# Designing a nanobody against a bacterial DUF4440 domain-containing protein

Target: MFFTKNKKNVRTFFLITLFATGMLINATAQNHNSEMEAQIKKVILDAEKAAAERNTEALEQLLHQDYRVIANRFKGSTGTTIMSREMYLDLMEAGKIGGTPYATDFKNILVHDHTATVELLWKANGKAAMHKFLALVQDENNQWKIISDVPVVL

Starting nanobody, numbered sequentially along the chain: QVQLQESGGGLVQPGGSLRLSCAASGRTISDASGSWFRQAPGKEREFVAVANGDGGSTFYADSVQGRFTVSRDDAKNTVYLQMNSLKPEDTAVYYCAIQAKTPSGRREKYWGQGTQVTVSA

Predicted structure:
């Protein structure tokens, strides 16, 4: 009788512990996804601040080494231009691009494993100025880096 | 160890043409961004043109668009600037720049010593 009562208490405790452990695992997974989104947003916002200041040293740290801007029919052009990280940073140092602060409105963030895609709007003077599609990857040190930027001027 | 040697500068009348060359040594530049900058007396260095190594994309400053052409010959490890319809305001020292990456992805930037272009009646 006493031994059977102790087994029921152990089984009840085990089931409660397993349920609580399951809830903790799920809560940890949701926090991990929220942390990844926050890291991705921070990388993007830091890169936008660096671009507004034309701080190419800071920007180099946030861009993947194989970063590309893919400008398709940009500002009424008829073709596709692919700008390497090196060319992008050269043009920024030269004052040809960058130097404009925008307000960012994140529309969609999709994280899968070590890769993310982001849709956002840049706003200036209360109006949408540019629609952007970004890709990000984690590097070998698990740091999120921007690897592509597909801008659409509105 | 990477060296850039500009050549082809000189004195030219308004409306004339010059072709600048930038020969690189100590590194292959086919995967690098090759660019031209200029600096007039008392002014900051300004961007002129760039040729990308990954497909021949080019960009120009608004002031030279349609008059200047940047090109490259990767077999000769050389970047060129063809300057047509030259104006007095094009008078400057012209600098070649190469922006590349190391195998680890770190950015490297190299400058030439410059070549003088003078456009004068």
């Amino acid at each position: 009788m006493f031994f059977t009562k102790n087994k029921k208490n152990v089984r009840t405790f085990f089931l409660i512990t397993l349920f609580a452990t399951g809830m903790l695992i799920n809560a940890t997974a949701q926090n991990h996804n929220s942390e990844m989104e926050a890291q991705i947003k921070k990388v993007i916002l830091d890169a936008e601040k660096a671009a507004a200041e034309r701080n190419t040293e800071a920007l180099e740290q946030l861009l993947h080494q194989d970063y590309r801007v893919i400008a398709n029919r940009f500002k009424g052009s008829t073709g596709t231009t692919i700008m390497s990280r090196e060319m992008y940073l050269d043009l920024m140092e030269a004052g040809k691009i960058g130097g404009t602060p925008y307000a960012t409105d994140f529309k969609n963030i999709l994280v899968h494993d070590h890769t993310a895609t982001v849709e956002l709007l840049w706003k200036a003077n209360g109006k949408a100025a540019m629609h952007k599609f970004l890709a990000l990857v984690q590097d070998e040190n698990n740091q999120w880096k921007i690897i592509s930027d597909v801008p659409v001027v509105l | 160890q990477v060296q850039l040697q500009e050549s082809g500068g000189g004195l030219v009348q308004p409306g004339g043409s010059l072709r600048l060359s930038c020969a690189a040594s100590g590194r292959t530049i086919s995967d690098a961004s090759g660019s031209w900058f200029r600096q007039a007396p008392g002014k900051e260095r300004e961007f002129v043109a760039v040729a990308n190594g990954d497909g021949g994309s080019t960009f120009y400053a608004d002031s030279v668009q349609g008059r200047f052409t940047v090109s490259r010959d990767d077999a000769k490890n050389t970047v060129y600037l063809q300057m047509n319809s030259l104006k007095p305001e094009d008078t400057a020292v012209y600098y070649c720049a190469i922006q590349a990456k190391t195998p680890s992805g770190r950015r490297e930037k190299y400058w030439g010593q410059g070549t003088q272009v003078t456009v004068s009646a």

The structures and all effects on binding come from computer prediction, so they are plausible estimates rather than measurements.

## The CDR3 loop

Q: Are the nanobody mutations Ala100Val, Arg107Tyr and Lys109Arg together likely to harm binding?

A: Yes, they are likely harmful, and the starting design remains the running best. There, Ala100 only grazes target Glu86, but Arg107 forms salt bridges with target Glu60 and Glu93, and Lys109 with target Asp90 and Glu93. The candidate has no reliable pose. Removing a positive charge from this acidic patch may hurt, though any of the mutations could be responsible.

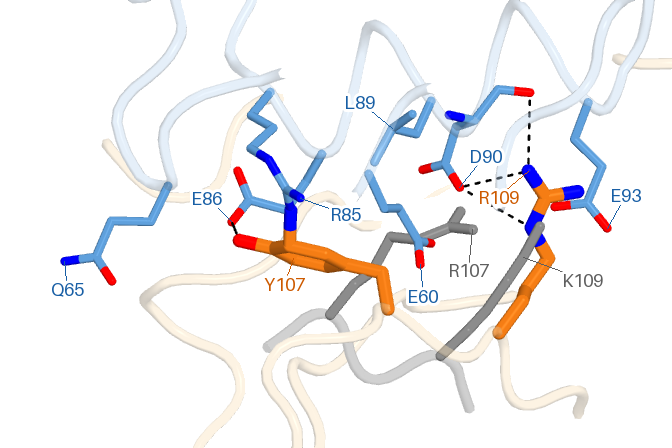
Arg107Tyr and Lys109Arg near target Glu60, Asp90 and Glu93, with old side chains gray, new ones orange and target residues blue. These views use one predicted model apiece and draw its polar contacts as dashes; only those that persist from model to model count as bonds in the text.

Q: Do Pro103Ala and Gly105Asp in CDR3 weaken or strengthen predicted binding?

A: They weaken it and are dropped. Pro103 hardly reaches target Gln65, while the backbone of Gly105 hydrogen-bonds to target Gln65 and Arg85. The candidate cannot be placed with confidence. Proline restricts a loop and glycine permits unusual turns, so replacing either might disturb those bonds.

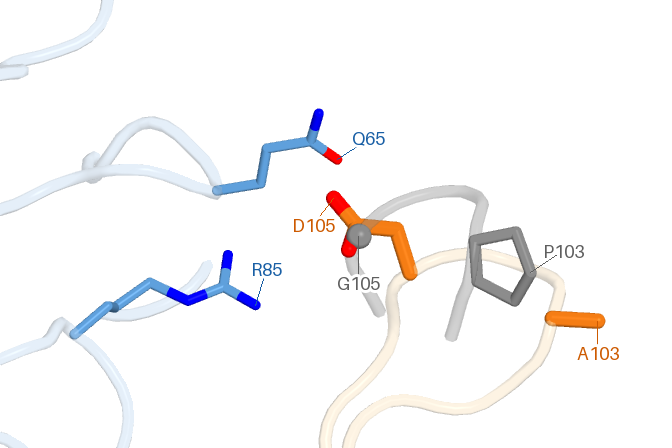
Gly105Asp and Pro103Ala beside target Gln65 and Arg85.

## CDR2 and position 107

Q: Relative to the running best, would Asn52Pro, Ser57Ala and Arg107Lys be expected to raise or lower binding?

A: Lower it, most likely, so the starting design stays. In CDR2, Asn52 and Ser57 both hydrogen-bond to the backbone of target Ile82, and Asn52 also bonds to target Ser84. Neither proline nor alanine has a side chain that can do this, although lysine keeps the charge at 107. With no dependable pose, the cause remains open.

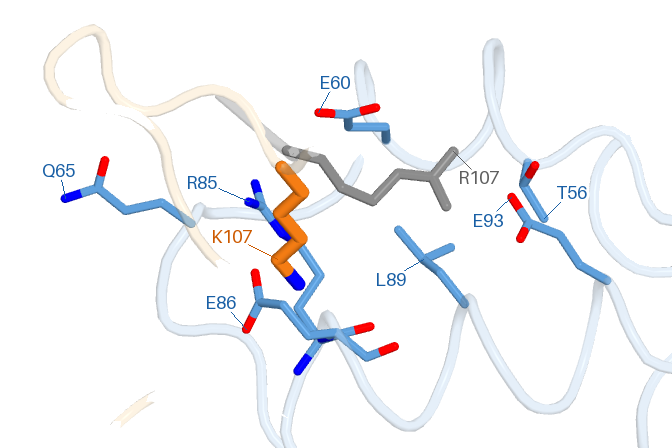
Arg107Lys, laid onto the earlier pose, near target Thr56, Glu60, Leu89 and Glu93.

Q: Is Ser57Ala alone likely to be harmful to binding?

A: No, it is likely beneficial, and this candidate becomes the running best. Position 57 gives up its hydrogen bond to target Ile82 and rests against target Met87. A methyl group plausibly suits that nonpolar neighbor better than a hydroxyl does. The previous setback therefore probably involved the other mutations.

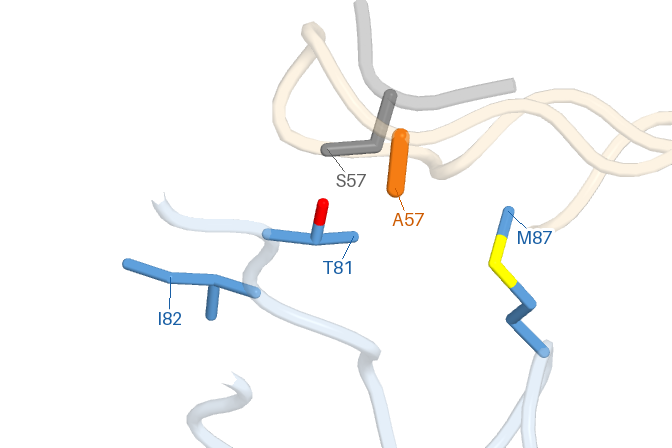
Ser57Ala beside target Thr81, Ile82 and Met87.

Q: Do Asn52His and Arg107Tyr weaken or strengthen binding in the prediction?

A: They weaken it greatly, and neither is kept. The pair replaces Asn52, with its hydrogen bonds to target Ile82 and Ser84, and Arg107, with its salt bridges. No trustworthy pose emerges. Fitting rings at both sites may be difficult, but their effects cannot be separated here.

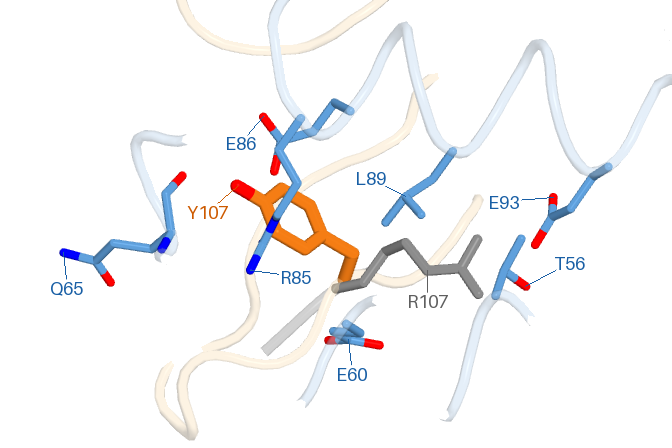
Arg107Tyr, laid onto the earlier pose, among target Glu60, Arg85, Leu89 and Glu93.

Q: Would Asn52Thr, Ala57Val and Arg107Ser be expected to raise or lower binding?

A: Most likely lower it, by a wide margin, so the running best stands. Threonine may be too short for the bonds Asn52 makes, valine adds bulk beside target Met87, and serine offers little to replace arginine's contact with target Glu60 and Leu89. The pose is too uncertain to test these ideas.

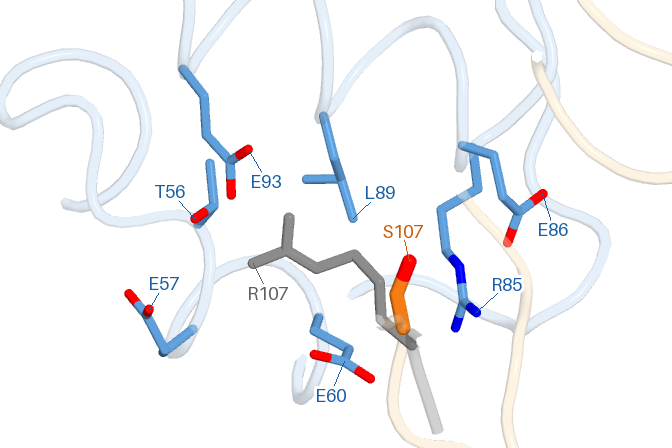
Arg107Ser, laid onto the earlier pose, near target Glu60, Leu89 and Glu93.

Q: Is Arg107Leu likely to harm binding?

A: No, it is likely neutral, and it is not adopted. Leucine loses the salt bridges and a hydrogen bond to target Thr56, but keeps the backbone bond to target Glu60 and lies against target Glu60, Arg85 and Glu86. Nearby, nanobody Gly105 loses its bond to target Gln65. Packing apparently compensates, so charge at 107 seems dispensable, and its removal alone is unlikely to explain the earlier setbacks.

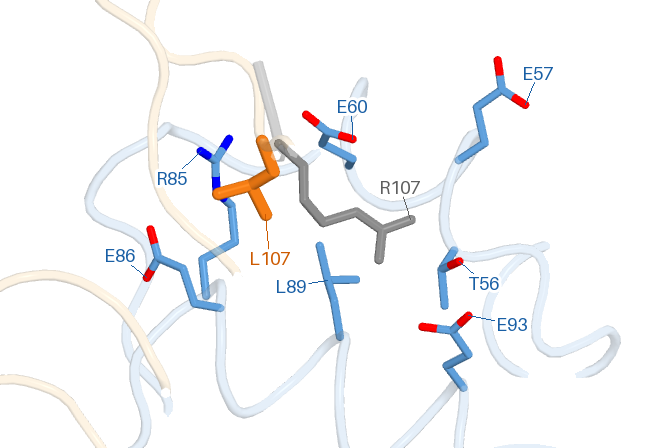
Arg107Leu among target Glu60, Arg85, Glu86 and Leu89.

## CDR3 around target Gln65

Q: Do Pro103Glu and Ser104Glu weaken or strengthen predicted binding?

A: Neither; it holds steady, and the running best is unchanged. Both positions only brush target Gln65, before and after. The added negative charges probably sit too far out on the rim to matter.

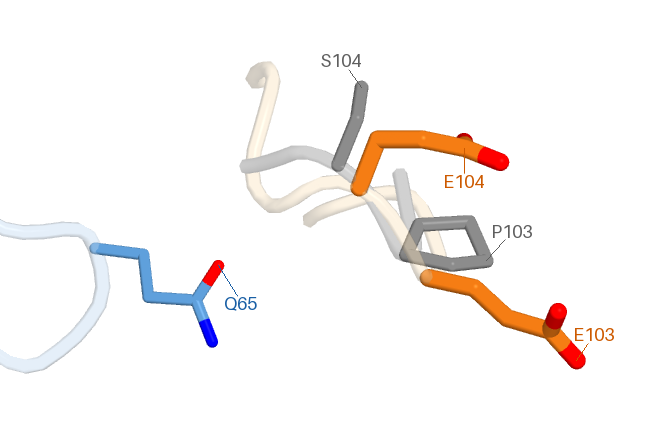
Ser104Glu and Pro103Glu near target Gln65.

Q: Would Ser35Asn in CDR1, with Ser104Trp, Arg106Asn and Arg107Leu in CDR3, be expected to raise or lower binding?

A: Lower it sharply, most likely, and the set is discarded. Ser35 has only marginal contact with target Asp90, Ser104 with target Gln65, and Arg106 with target Glu60 and Arg85. The candidate has no convincing pose. Leu107 was tolerated alone, which points toward the other mutations or their combination, but those slight contacts do not explain the drop.

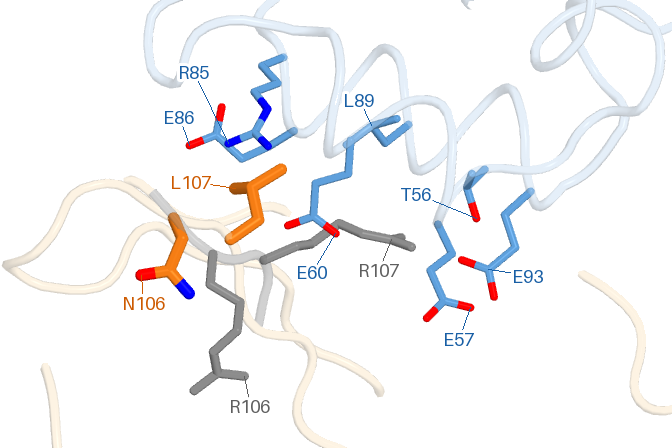
Arg107Leu and Arg106Asn near target Glu60, Arg85 and Glu86.

## Around target Asp90 and Glu93

Q: Are Asn52His and Lys109Arg likely to be harmful to binding?

A: No, they are likely beneficial, and both enter the running best. The pose shifts. His52 leaves target Ile82 and Ser84 behind, packs against target Glu86 and Met87, and hydrogen-bonds to target Asp90. Arg109 pairs with target Glu93 only, while Arg107 now reaches target Asp90. Nanobody Phe37 gains contact with target Glu93 and Lys101 a salt bridge to target Glu86, as Ser33, Phe47 and Val50 lose some packing.

Histidine's ring can both pack and hydrogen-bond, which may suit this mixed surface, though the pair shares the credit. Each mutation previously fared poorly alongside Arg107Tyr, making that tyrosine a suspect.

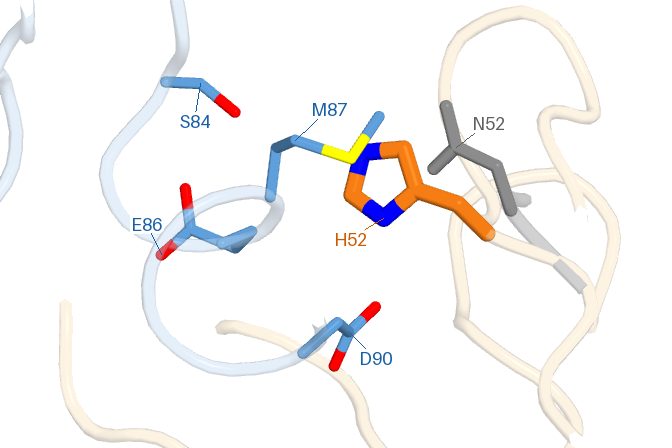
Asn52His near target Ser84, Glu86, Met87 and Asp90, with the old nanobody laid onto the new pose.

Q: Do Ser33Ala and Arg109Gln weaken or strengthen predicted binding?

A: They weaken it severely and are rejected. In CDR1, alanine removes the hydroxyl that bonds to target Asp90, and in CDR3, glutamine removes the charge that pairs with target Glu93. No credible pose remains, suggesting that at least one of these links is important.

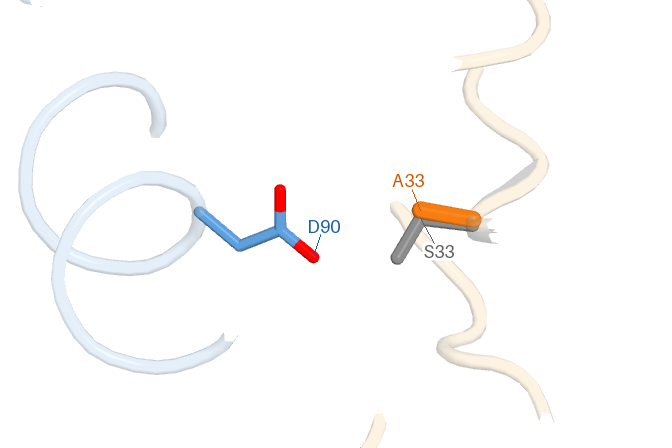
Ser33Ala, laid onto the earlier pose, beside target Asp90.

Q: Relative to the running best, would Asp54Ile, Gln99Lys and Arg107Leu be expected to raise or lower binding?

A: Raise it, most likely, and all three are carried forward. Gln99 was only skimming target Asp90 and Glu93, whereas Lys99 forms a salt bridge with Asp90. Leu107 surrenders arginine's bridge to that same aspartate and nestles against target Glu60, Arg85 and Glu86. Position 54 in CDR2 has no stable contact either way, and nanobody Lys101 loses its bridge to target Glu86. Lys99 may take over the charge pairing while leucine supplies packing, but no mutation is isolated.

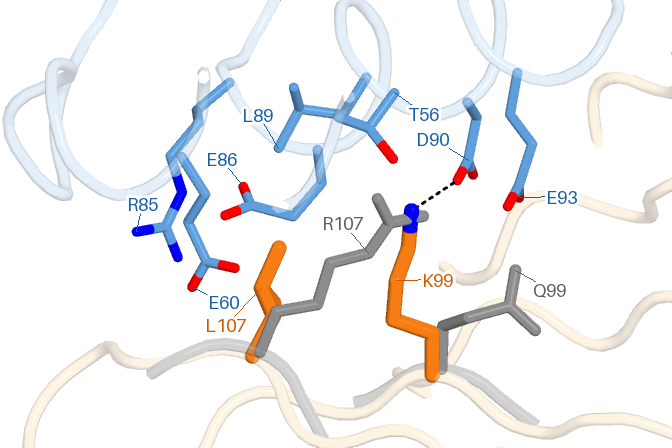
Arg107Leu and Gln99Lys near target Glu60, Arg85, Glu86 and Asp90.

## The three loops and their surroundings

Q: Is Thr28Ser in CDR1 likely to harm binding?

A: No, it is likely neutral, and Thr28 stays. Neither side chain makes lasting contact with the target. Nanobody Phe47 loses its contact with target Glu93, without evident cost.

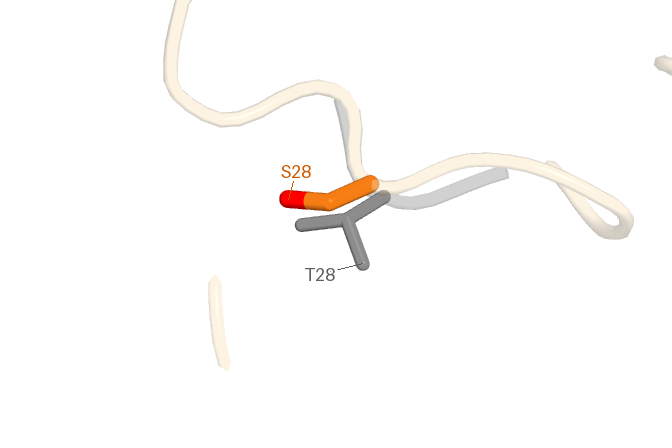
Thr28Ser, with no target residue close enough to be drawn.

Q: Do His52Tyr and Phe59Trp in CDR2 weaken or strengthen predicted binding?

A: They weaken it, so the running best holds. Tyr52 keeps histidine's contacts, but where Phe59 covered target Met87 and Leu91, Trp59 covers target Asp90, Leu91 and Ala94. The pose moves: nanobody Ser33 switches its hydrogen bond from target Asp90 to Glu86, and Phe37 and Phe47 lose target Glu93. The larger rings may displace the nanobody, at a cost that new contacts from Ile54 to target Arg68 and Ser84 do not repay.

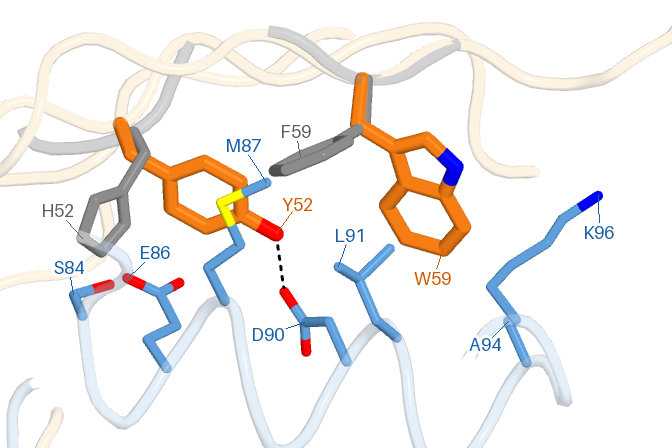
His52Tyr and Phe59Trp near target Met87, Asp90, Leu91 and Ala94, with the old nanobody laid onto the new pose.

Q: Would Phe59Val, Gly105Asp and Arg106Val be expected to raise or lower binding?

A: Most likely lower it a great deal, and none is retained. Valine is probably too small to span target Met87 and Leu91 as Phe59 does. Aspartate again replaces the glycine whose backbone bonds to target Arg85, while Arg106 had scarcely met target Glu60. Without a reliable pose, blame cannot be assigned.

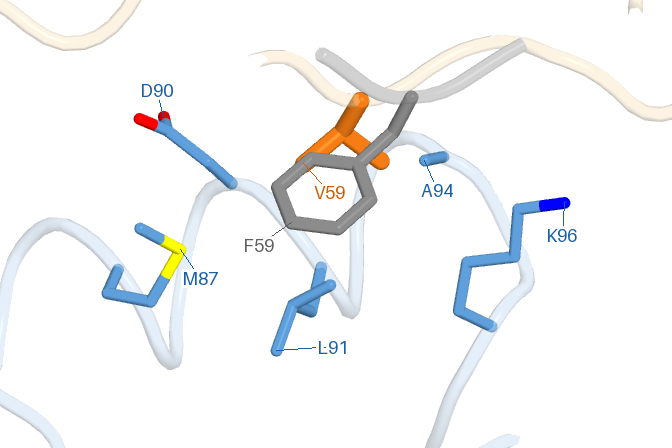
Phe59Val near target Met87, Leu91 and Ala94.

Q: Are Val50Thr and Gly53Pro in CDR2, with Thr102Leu and Glu108Tyr in CDR3, likely to harm binding?

A: No, they are likely beneficial, and this candidate becomes the running best. Val50 lightly touched target Asp90, and Thr50 lightly touches both Asp90 and Glu93. The other three positions have no steady contact before or after, but nanobody Phe59 extends its packing to target Asp90 and Ala94. The loops may be better shaped, although the contacts do little to explain the gain.

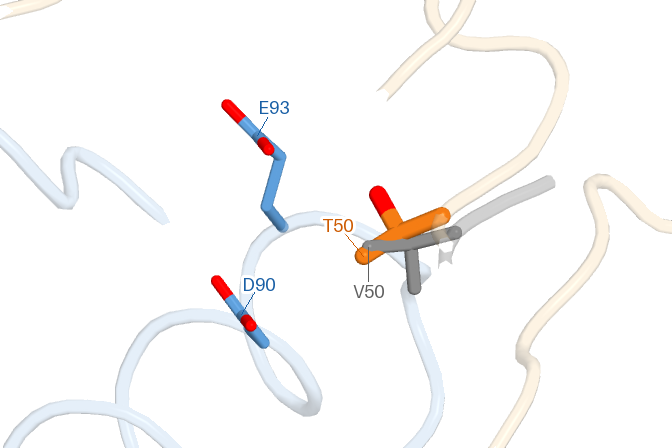
Val50Thr beside target Asp90 and Glu93.

## What this target wants

That last candidate is the overall best, with a confidently modelled interface and far better predicted binding than the start.

Final nanobody: QVQLQESGGGLVQPGGSLRLSCAASGRTISDASGSWFRQAPGKEREFVATAHPIGGATFYADSVQGRFTVSRDDAKNTVYLQMNSLKPEDTAVYYCAIKAKLPSGRLYRYWGQGTQVTVSA

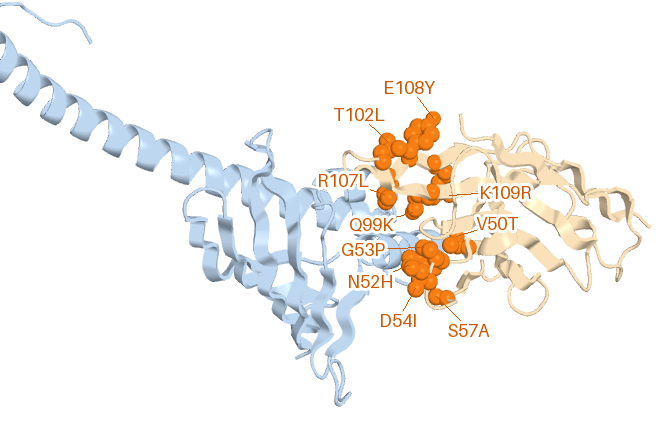
The final complex, with the target pale blue, the nanobody pale orange and side chains that differ from the start as orange spheres.

The predictions favor a binder centered on the target helix that carries Glu86 through Ala94. Its acidic residues want hydrogen-bond donors and positive charges: nanobody Ser33, His52 and Lys99 for target Asp90, and Arg109 for target Glu93. At the edge, nanobody Asp62 and the backbone of Tyr60 hold target Lys96.

The helix also wants rings of moderate size. Nanobody Phe59 covers target Met87, Leu91 and Ala94, His52 lies on target Glu86 and Met87, and framework Phe37 and Phe47 meet target Glu93. In CDR3, the predictions favor keeping Gly105 for its backbone bond to target Arg85, with leucine or arginine at 107 against target Glu60. Alanine is preferred to serine at 57, at least in the early pose.

The predictions argue against enlarging 52 and 59 together, or removing both the hydroxyl at 33 and the charge at 109. Tyr107, Asp105 and Val59 also warrant caution, although each appeared only alongside other mutations.